Scientist: The target is a thiol reductase thioredoxin from Bacteroidota: MTEVPDSKTIVTPEMVKEYPAAMLYFYNDSCAPCVALKPKIYNLVEQAFPEVEQFYYNAVKNQRLSADYGVYSSPVFIFFFDGKEVFRGNNYVSLDELKQRIGRLYDIMFS

The starting design is a 63-residue minibinder: SPERRRRLMRAFRSTTRNMLAARGRYLRKAGDGSVPPDEVRKAYIMWILYEAKAMRLLAALQQ

Modelled complex:
């Protein structure tokens, strides 16, 4: 798996509305579940939900942004459609559950 | 192109129909006190996403 770089754009809760679909992933480097989940999330979204813009943030380096999204642990991923938070999860959410929860909403927006 | 416009118009009509159906499902669930709040919220999100898609299609038709 290729390493997924941190996003250069800081997407605030106000700015997230500018994306038809977005996913924010908060992690830290000392978090083994974060390291394990990150490439799996990237590949799933890239392959199944290509219209979703993906943003990756090291939570230690982006503490204000994490707090703005109510993220107090790692890892956390958050999906937004039309600026609305529709689902958030952590490493205990299976990829199949994620795909099922997001897939119907994605199809509404993009099929 | 005329073909692009026809495709966008068909999508807009279909999306609008789906939006109205989703709105109806939401209103029925919101008015039924026995429906769990999470189910009501999911129905609301469905309606709002169809509305958002319809607005995007309308904007594309006006370009």
């Amino acid at each position: 798996m290729t390493e997924v770089p941190d996003s250069k754009t800081i997407v605030t809760p106000e700015m997230v509305k500018e994306y038809p679909a977005a996913m924010l992933y908060f992690y830290n480097d000392s978090c083994a579940p974060c390291v394990a989940l990150k490439p799996k999330i990237y590949n799933l979204v890239e392959q199944a939900f290509p219209e979703v813009e993906q943003f990756y943030y090291n939570a230690v380096k982006n503490q204000r942004l994490s707090a703005d999204y109510g993220v107090y642990s790692s890892p956390v991923f958050i999906f937004f459609f039309d600026g609305k938070e529709v689902f958030r999860g952590n490493n205990y959410v299976s990829l199949d559950e994620l795909k099922q929860r997001i897939g119907r909403l994605y199809d509404i927006m993009f099929s | 192109s005329p073909e692009r416009r026809r495709r966008l118009m068909r999508a807009f009509r279909s999306t609008t129909r789906n939006m109205l159906a989703a709105r109806g499902r939401y209103l029925r669930k919101a008015g039924d006190g026995s429906v769990p709040p999470d189910e009501v919220r999911k129905a609301y999100i469905m309606w709002i996403l169809y509305e958002a898609k319809a607005m995007r299609l309308l904007a594309a038709l006006q370009q």

How does it sit on the target?

Colleague: All structures and outcomes here are computed rather than measured, so real binding may differ. The binder uses its second helix. Its L49 rests against target F81, L105 and M109, while M46 and Y50 meet I108. Binder I45, I48 and A52 touch V86, K84 and D82 respectively. R41 and K53 hydrogen-bond to the target's backbone, and K42 lies near R101. Throughout, residues numbered above 63 are the target's.

Scientist: Up, down or flat: how does the L49Y candidate affect binding?

Colleague: Down, in the prediction. Leucine sits among the target's hydrophobic F81, L105 and M109, whereas the tyrosine candidate cannot be placed reliably. A larger ring with a polar tip probably fits poorly there. The start remains the working design.

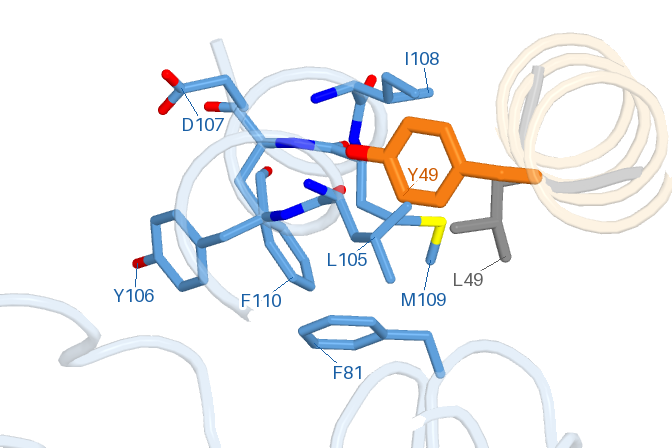
L49Y is laid onto the earlier pose, with the old side chain gray, the new one orange, and target residues including F81, L105 and M109 blue. Each close-up shows one of several predicted models, with close polar atoms joined by dashes; the discussion ignores those that don't recur across predictions.

Scientist: Does M46E tighten or loosen the modelled complex?

Colleague: It tightens it. Methionine touches target I108; glutamate keeps that contact, lies along R104 and forms a salt bridge with it. Pairing opposite charges seems to outweigh binder R25 now being near the same arginine. M46E joins the working design.

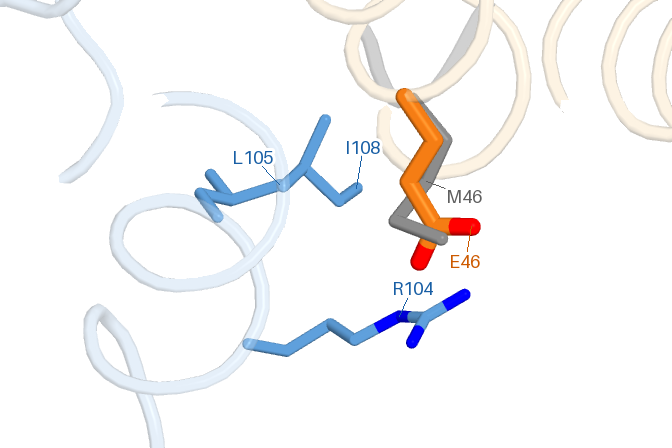
M46E is shown with target R104, L105 and I108.

Scientist: Is binding stronger or weaker with I48Y?

Colleague: Neither; it is predicted to be about equal. Both side chains lean on target K84. Binder K53 gains a hydrogen bond to the I108 backbone without evident benefit, and I48 stays.

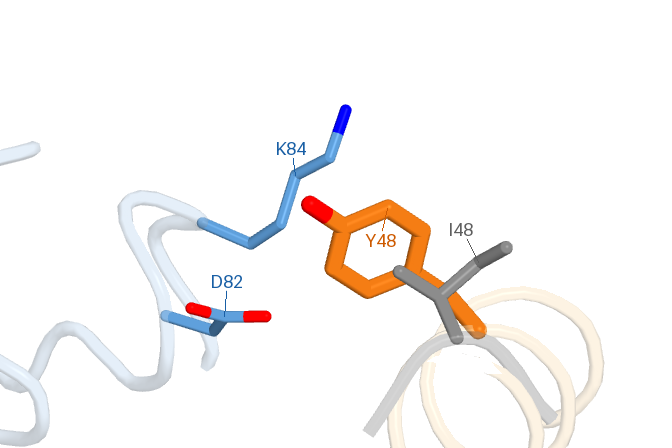
I48Y is shown beside target D82 and K84.

Scientist: Does R56E favour or disfavour binding?

Colleague: It strongly disfavours predicted binding. In the working design, R56 hydrogen-bonds to the backbone of target M109. Glutamate cannot donate such a bond and reverses the charge, which may be why no dependable arrangement emerges.

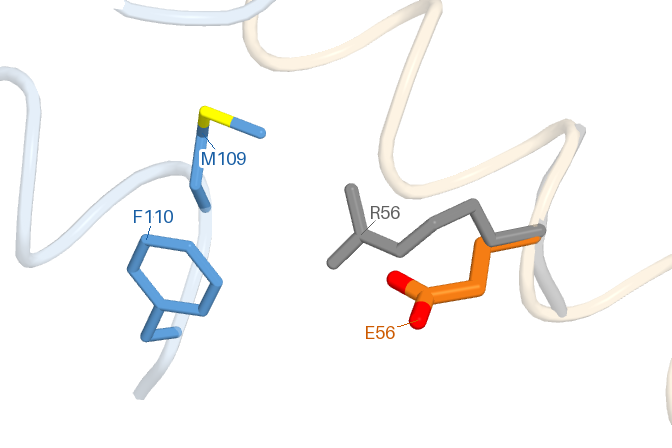
R56E is overlaid on the earlier pose near target M109 and F110.

Scientist: True or false: R41P strengthens binding.

Colleague: False; expected binding is essentially unchanged. The hydrogen bond to the backbone of target E85 disappears, and proline makes no lasting contact, so that bond looks dispensable. Proline often disrupts helices, but may be tolerated this near the start of one. The working design keeps R41.

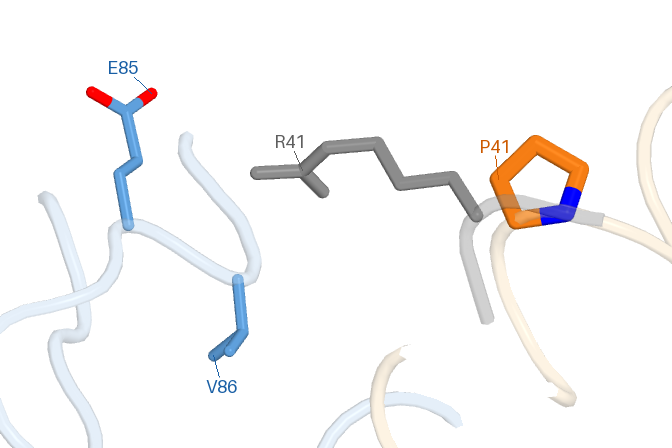
R41P is shown with target E85 and V86.

Scientist: With I45M, I48V and K53I together, is binding up, down or flat?

Colleague: Far down, as computed. Beforehand, I45 touches target V86 and L105, I48 touches K84, and K53 lies against M109 while hydrogen-bonding to the S111 backbone. Afterwards the binder's placement is uncertain. Losing lysine's amino group could matter, but the three effects cannot be separated.

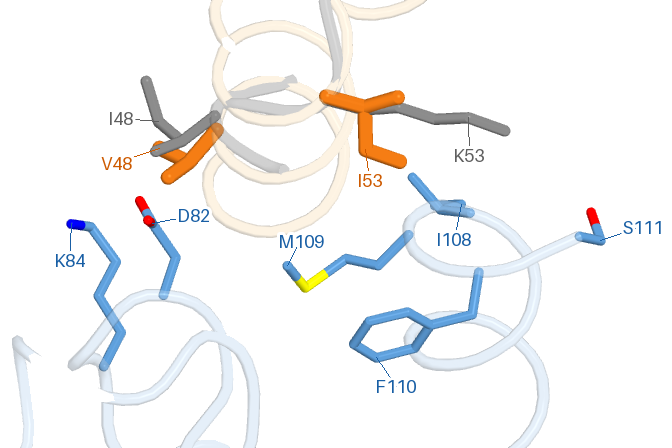
K53I and I48V are overlaid on the earlier pose near target K84, M109 and S111.

Scientist: Does K53E tighten or loosen the complex?

Colleague: It loosens the modelled complex. The binder sits differently, with glutamate against target K84 instead of M109 and S111. Lysine's positive, hydrogen-donating tip probably suits the end of the target chain better than an acid does.

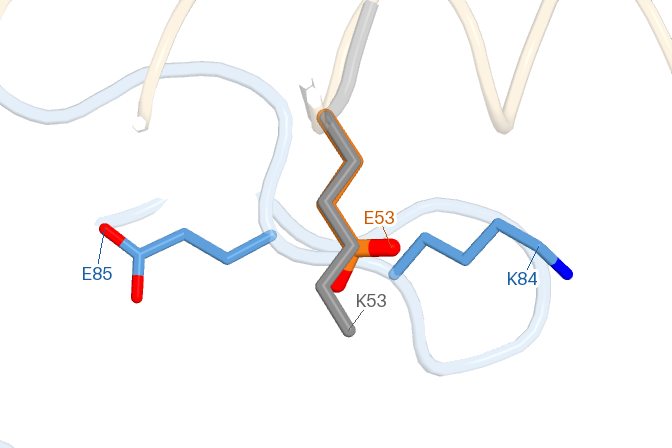
K53E is shown near target K84 and E85, with the old binder laid onto the new pose.

Scientist: Stronger or weaker for the candidate with Y44T, Y50V and R56P?

Colleague: Much weaker, by prediction. Y44 has no consistent target partner, but Y50 touches I108 and R56 bonds to the M109 backbone. The candidate has no trustworthy placement. Proline may distort the helix and valine may fall short of I108, though neither edit is isolated.

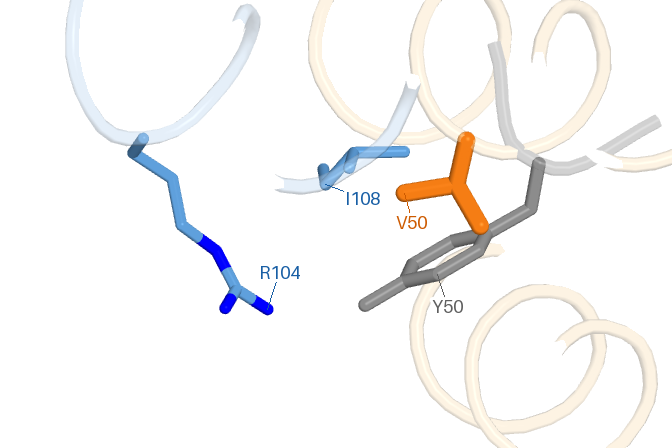
Y50V is overlaid on the earlier pose beside target R104 and I108.

Scientist: Does K53L favour or disfavour binding?

Colleague: It is predicted to disfavour it heavily. Leucine could in principle replace lysine's nonpolar contact with target M109, but not its hydrogen bond to S111, and no clear binding mode results. Taken with K53E, this suggests the position needs a positive hydrogen-bond donor.

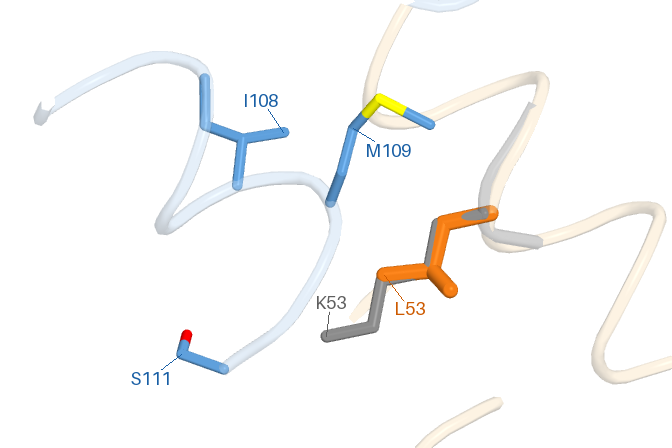
K53L is overlaid on the earlier pose with target I108, M109 and S111.

Scientist: True or false: combining K42D, Y50M and K53G strengthens binding.

Colleague: False; computed binding gets much weaker. Aspartate would remove the like-charge pairing with target R101, but the other edits take away the ring against I108 and the lysine that reaches S111. Glycine also tends to destabilize helices. With the geometry unresolved, these are only possible causes.

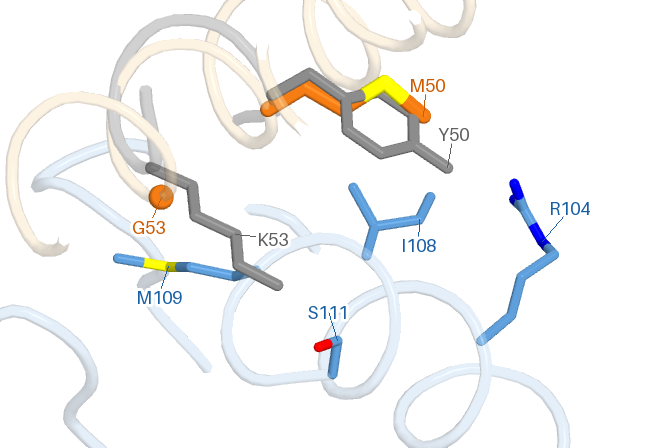
K53G and Y50M are shown with target R104, I108, M109 and S111.

Scientist: Up, down or flat for E46H, Y50L and A52L?

Colleague: Predicted binding goes sharply down. The working design has E46 paired with target R104, Y50 against I108 and A52 against D82; this candidate finds no convincing fit. Losing the salt bridge or crowding D82 might contribute. M46E is still the only edit carried forward.

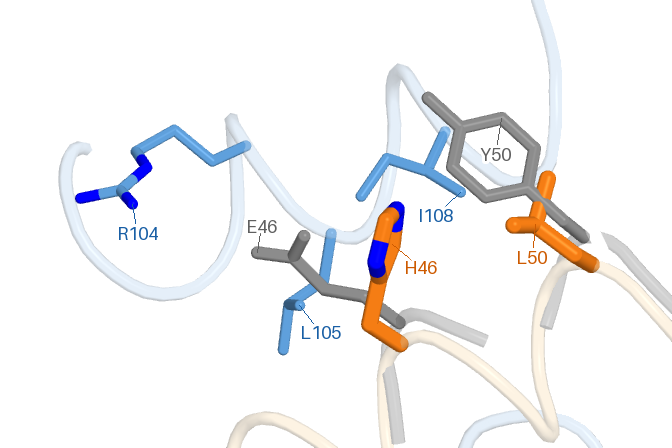
E46H and Y50L are shown with target R104, L105 and I108.

Scientist: In the model, does R56M tighten or loosen the complex?

Colleague: It loosens it. Methionine gives up the hydrogen bond to the target's M109 backbone and finds no stable partner, while binder I45 loses touch with V86. The setback is smaller than with R56E, consistent with a site that prefers a positive donor and tolerates a neutral residue better than an acid.

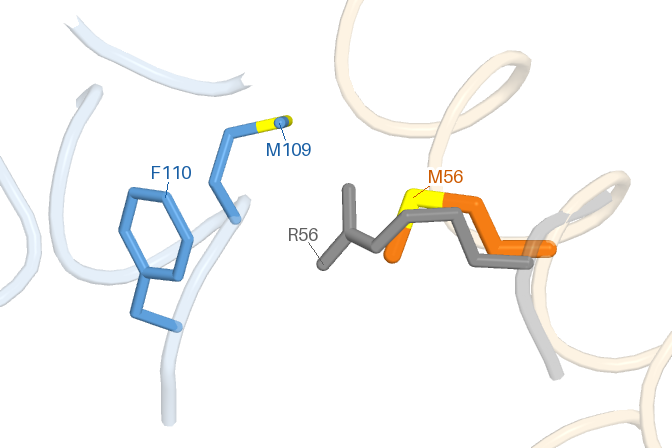
R56M is shown near target M109 and F110.

Scientist: Which word fits binding with K42F, stronger or weaker?

Colleague: Stronger, and by a large predicted margin. Lysine holds a positive charge near target R101, whereas phenylalanine nestles against R101, R104 and L105. Arginines have nonpolar stems, so the ring plausibly both relieves repulsion and covers greasy surface. Elsewhere, binder L49 reaches D82, K53 bonds to the I108 backbone, and R56 forms a salt bridge with D82. K42F enters the working design.

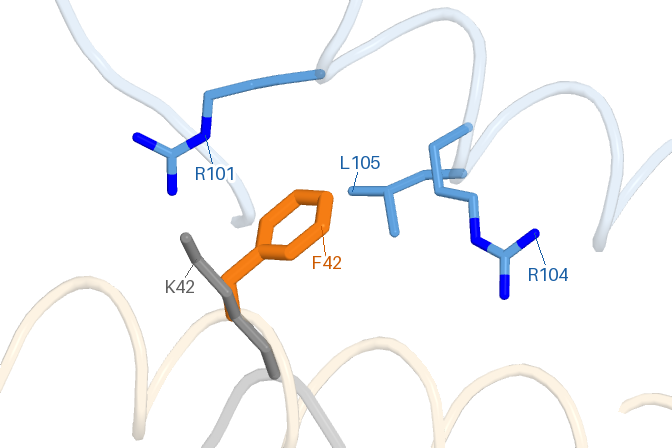
K42F is shown with target R101, R104 and L105.

Scientist: Is A52R favourable or unfavourable for binding?

Colleague: Unfavourable, as modelled. Alanine only grazes target D82, while arginine presses against it, adding a salt bridge and a backbone hydrogen bond. Those gains do not explain the result. Arginine also approaches the positive K84, and repulsion there may outweigh them.

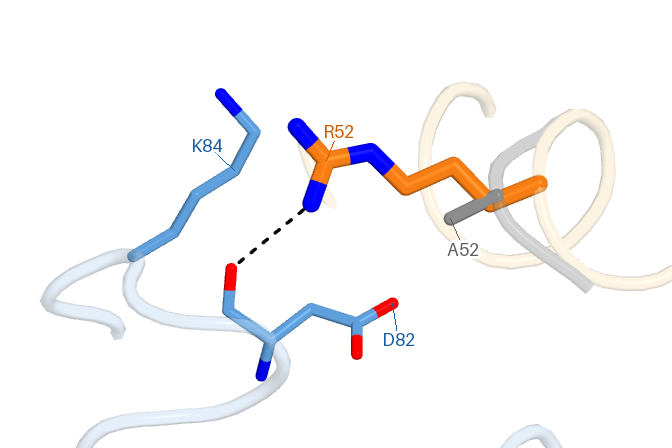
A52R is shown beside target D82 and K84.

Scientist: True or false: F42W strengthens binding.

Colleague: False; it is expected to weaken. Tryptophan keeps target R101 and L105 but loses R104, and binder A52 takes over from L49 in touching D82. The larger double ring seems to match this surface less well, so F42 stays.

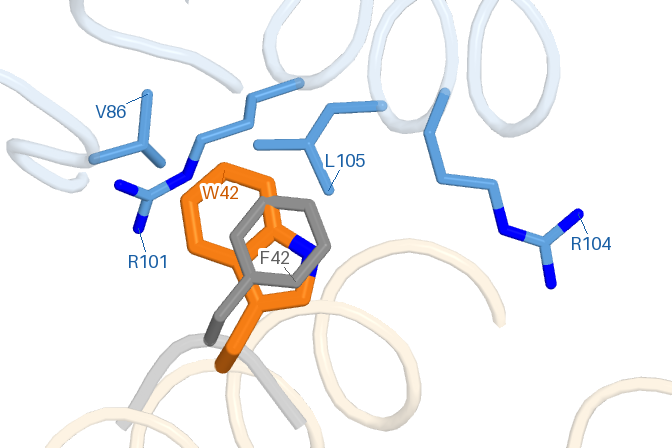
F42W is shown with target V86, R101, R104 and L105.

Scientist: Do D38Y, E46R and A52R send binding up or down, or leave it flat?

Colleague: Down, according to the prediction. Y38 trades a salt bridge with target R101 for a hydrogen bond and packing. R46 touches R104, L105 and I108, but puts like charges where a salt bridge was. R52 bonds to the D82 backbone while lying against the positive K84. Binder L49 also swaps M109 for I108, and R25 is no longer near R104. Poorer charge matching overall is a plausible cause.

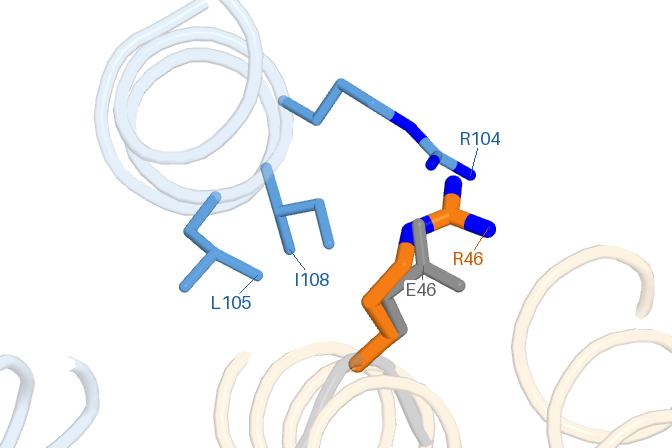
E46R is shown with target R104, L105 and I108.

Scientist: Do F42Y, Y50F and A52N tighten or loosen the complex?

Colleague: They tighten the computed complex. Y42 keeps the ring's contacts with target R101, R104 and L105 and adds a hydrogen bond to the R101 backbone. F50 still meets I108 without the hydroxyl. N52 hydrogen-bonds to D82 without bringing a positive charge near K84. No single edit can take the credit, and all three enter the working design.

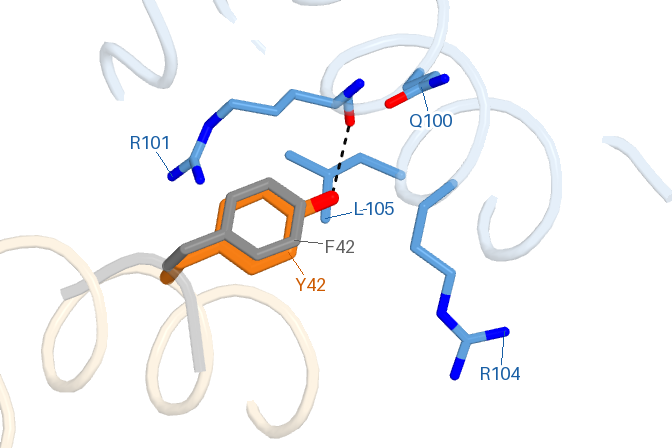
F42Y is shown with target Q100, R101, R104 and L105.

Scientist: Stronger or weaker with R25D, E46L and N52H?

Colleague: Far weaker, in the model. On the binder's first helix, D25 ends the like-charge pairing with target R104 but gains no regular contact. H52 still hydrogen-bonds to D82, and K53 adds packing against I108. L46 touches R104 and L105, giving up I108 and the salt bridge. That bridge is the likeliest loss to matter, although the edits come together.

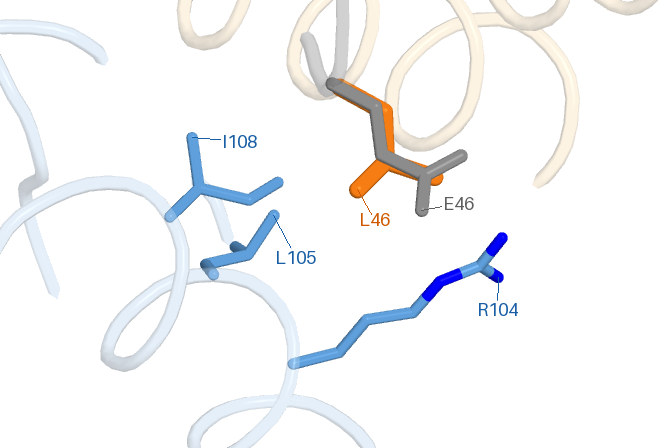
E46L is shown with target R104, L105 and I108.

Scientist: Does L49R favour or disfavour binding?

Colleague: It greatly disfavours predicted binding. Leucine sits among target F81, D82, L105 and M109; with arginine, the binder has no well-defined position. As with tyrosine, a bigger and more polar side chain probably suits this largely hydrophobic patch poorly. L49 stays.

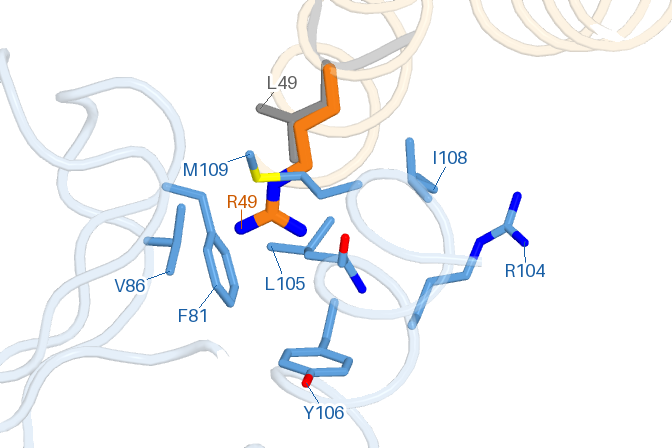
L49R is overlaid on the earlier pose near target F81, L105, I108 and M109.

Scientist: Which candidate is best overall?

Colleague: The one carrying K42Y, M46E, Y50F and A52N relative to the start. It is predicted to bind far better than the starting design, and its interface is modelled with confidence.

Its sequence is: SPERRRRLMRAFRSTTRNMLAARGRYLRKAGDGSVPPDEVRYAYIEWILFENKAMRLLAALQQ

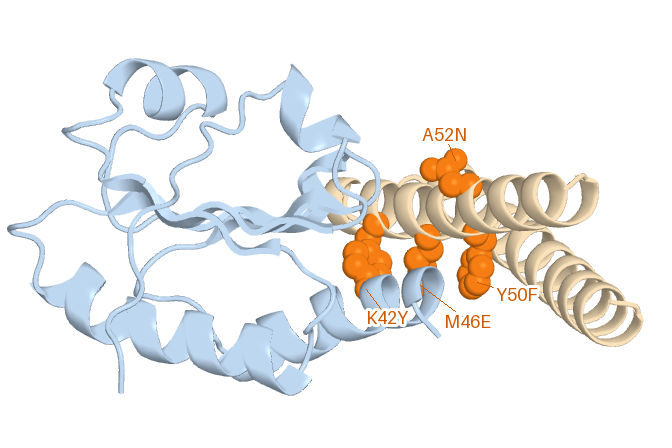
The whole final complex shows the target in pale blue and the binder in pale orange, with side chains that differ from the start as orange spheres.

Scientist: So what does this target want from a binder?

Colleague: The predictions favour a helix with a hydrophobic centre: L49 against target F81, L105 and M109, flanked by I45 on V86 and L105 and an aromatic ring at 50 on I108. At binder position 42 they favour phenylalanine or tyrosine across R101, R104 and L105, and at 46 a glutamate paired with R104. K53 supplies hydrogen bonds to the backbone at the target's chain end, and R56 pairs with D82. A modest, neutral asparagine at 52 also appears to suit D82, though it is seen only alongside other edits. Positions 41 and 48 each tolerate the single edit tried.

The predictions argue against tyrosine or arginine at 49, lysine or tryptophan at 42, arginine at 52, and giving up the acid at 46 or the positive donors at 53 and 56. Extra contacts alone are not enough; size and charge apparently have to suit the neighbouring target residues too.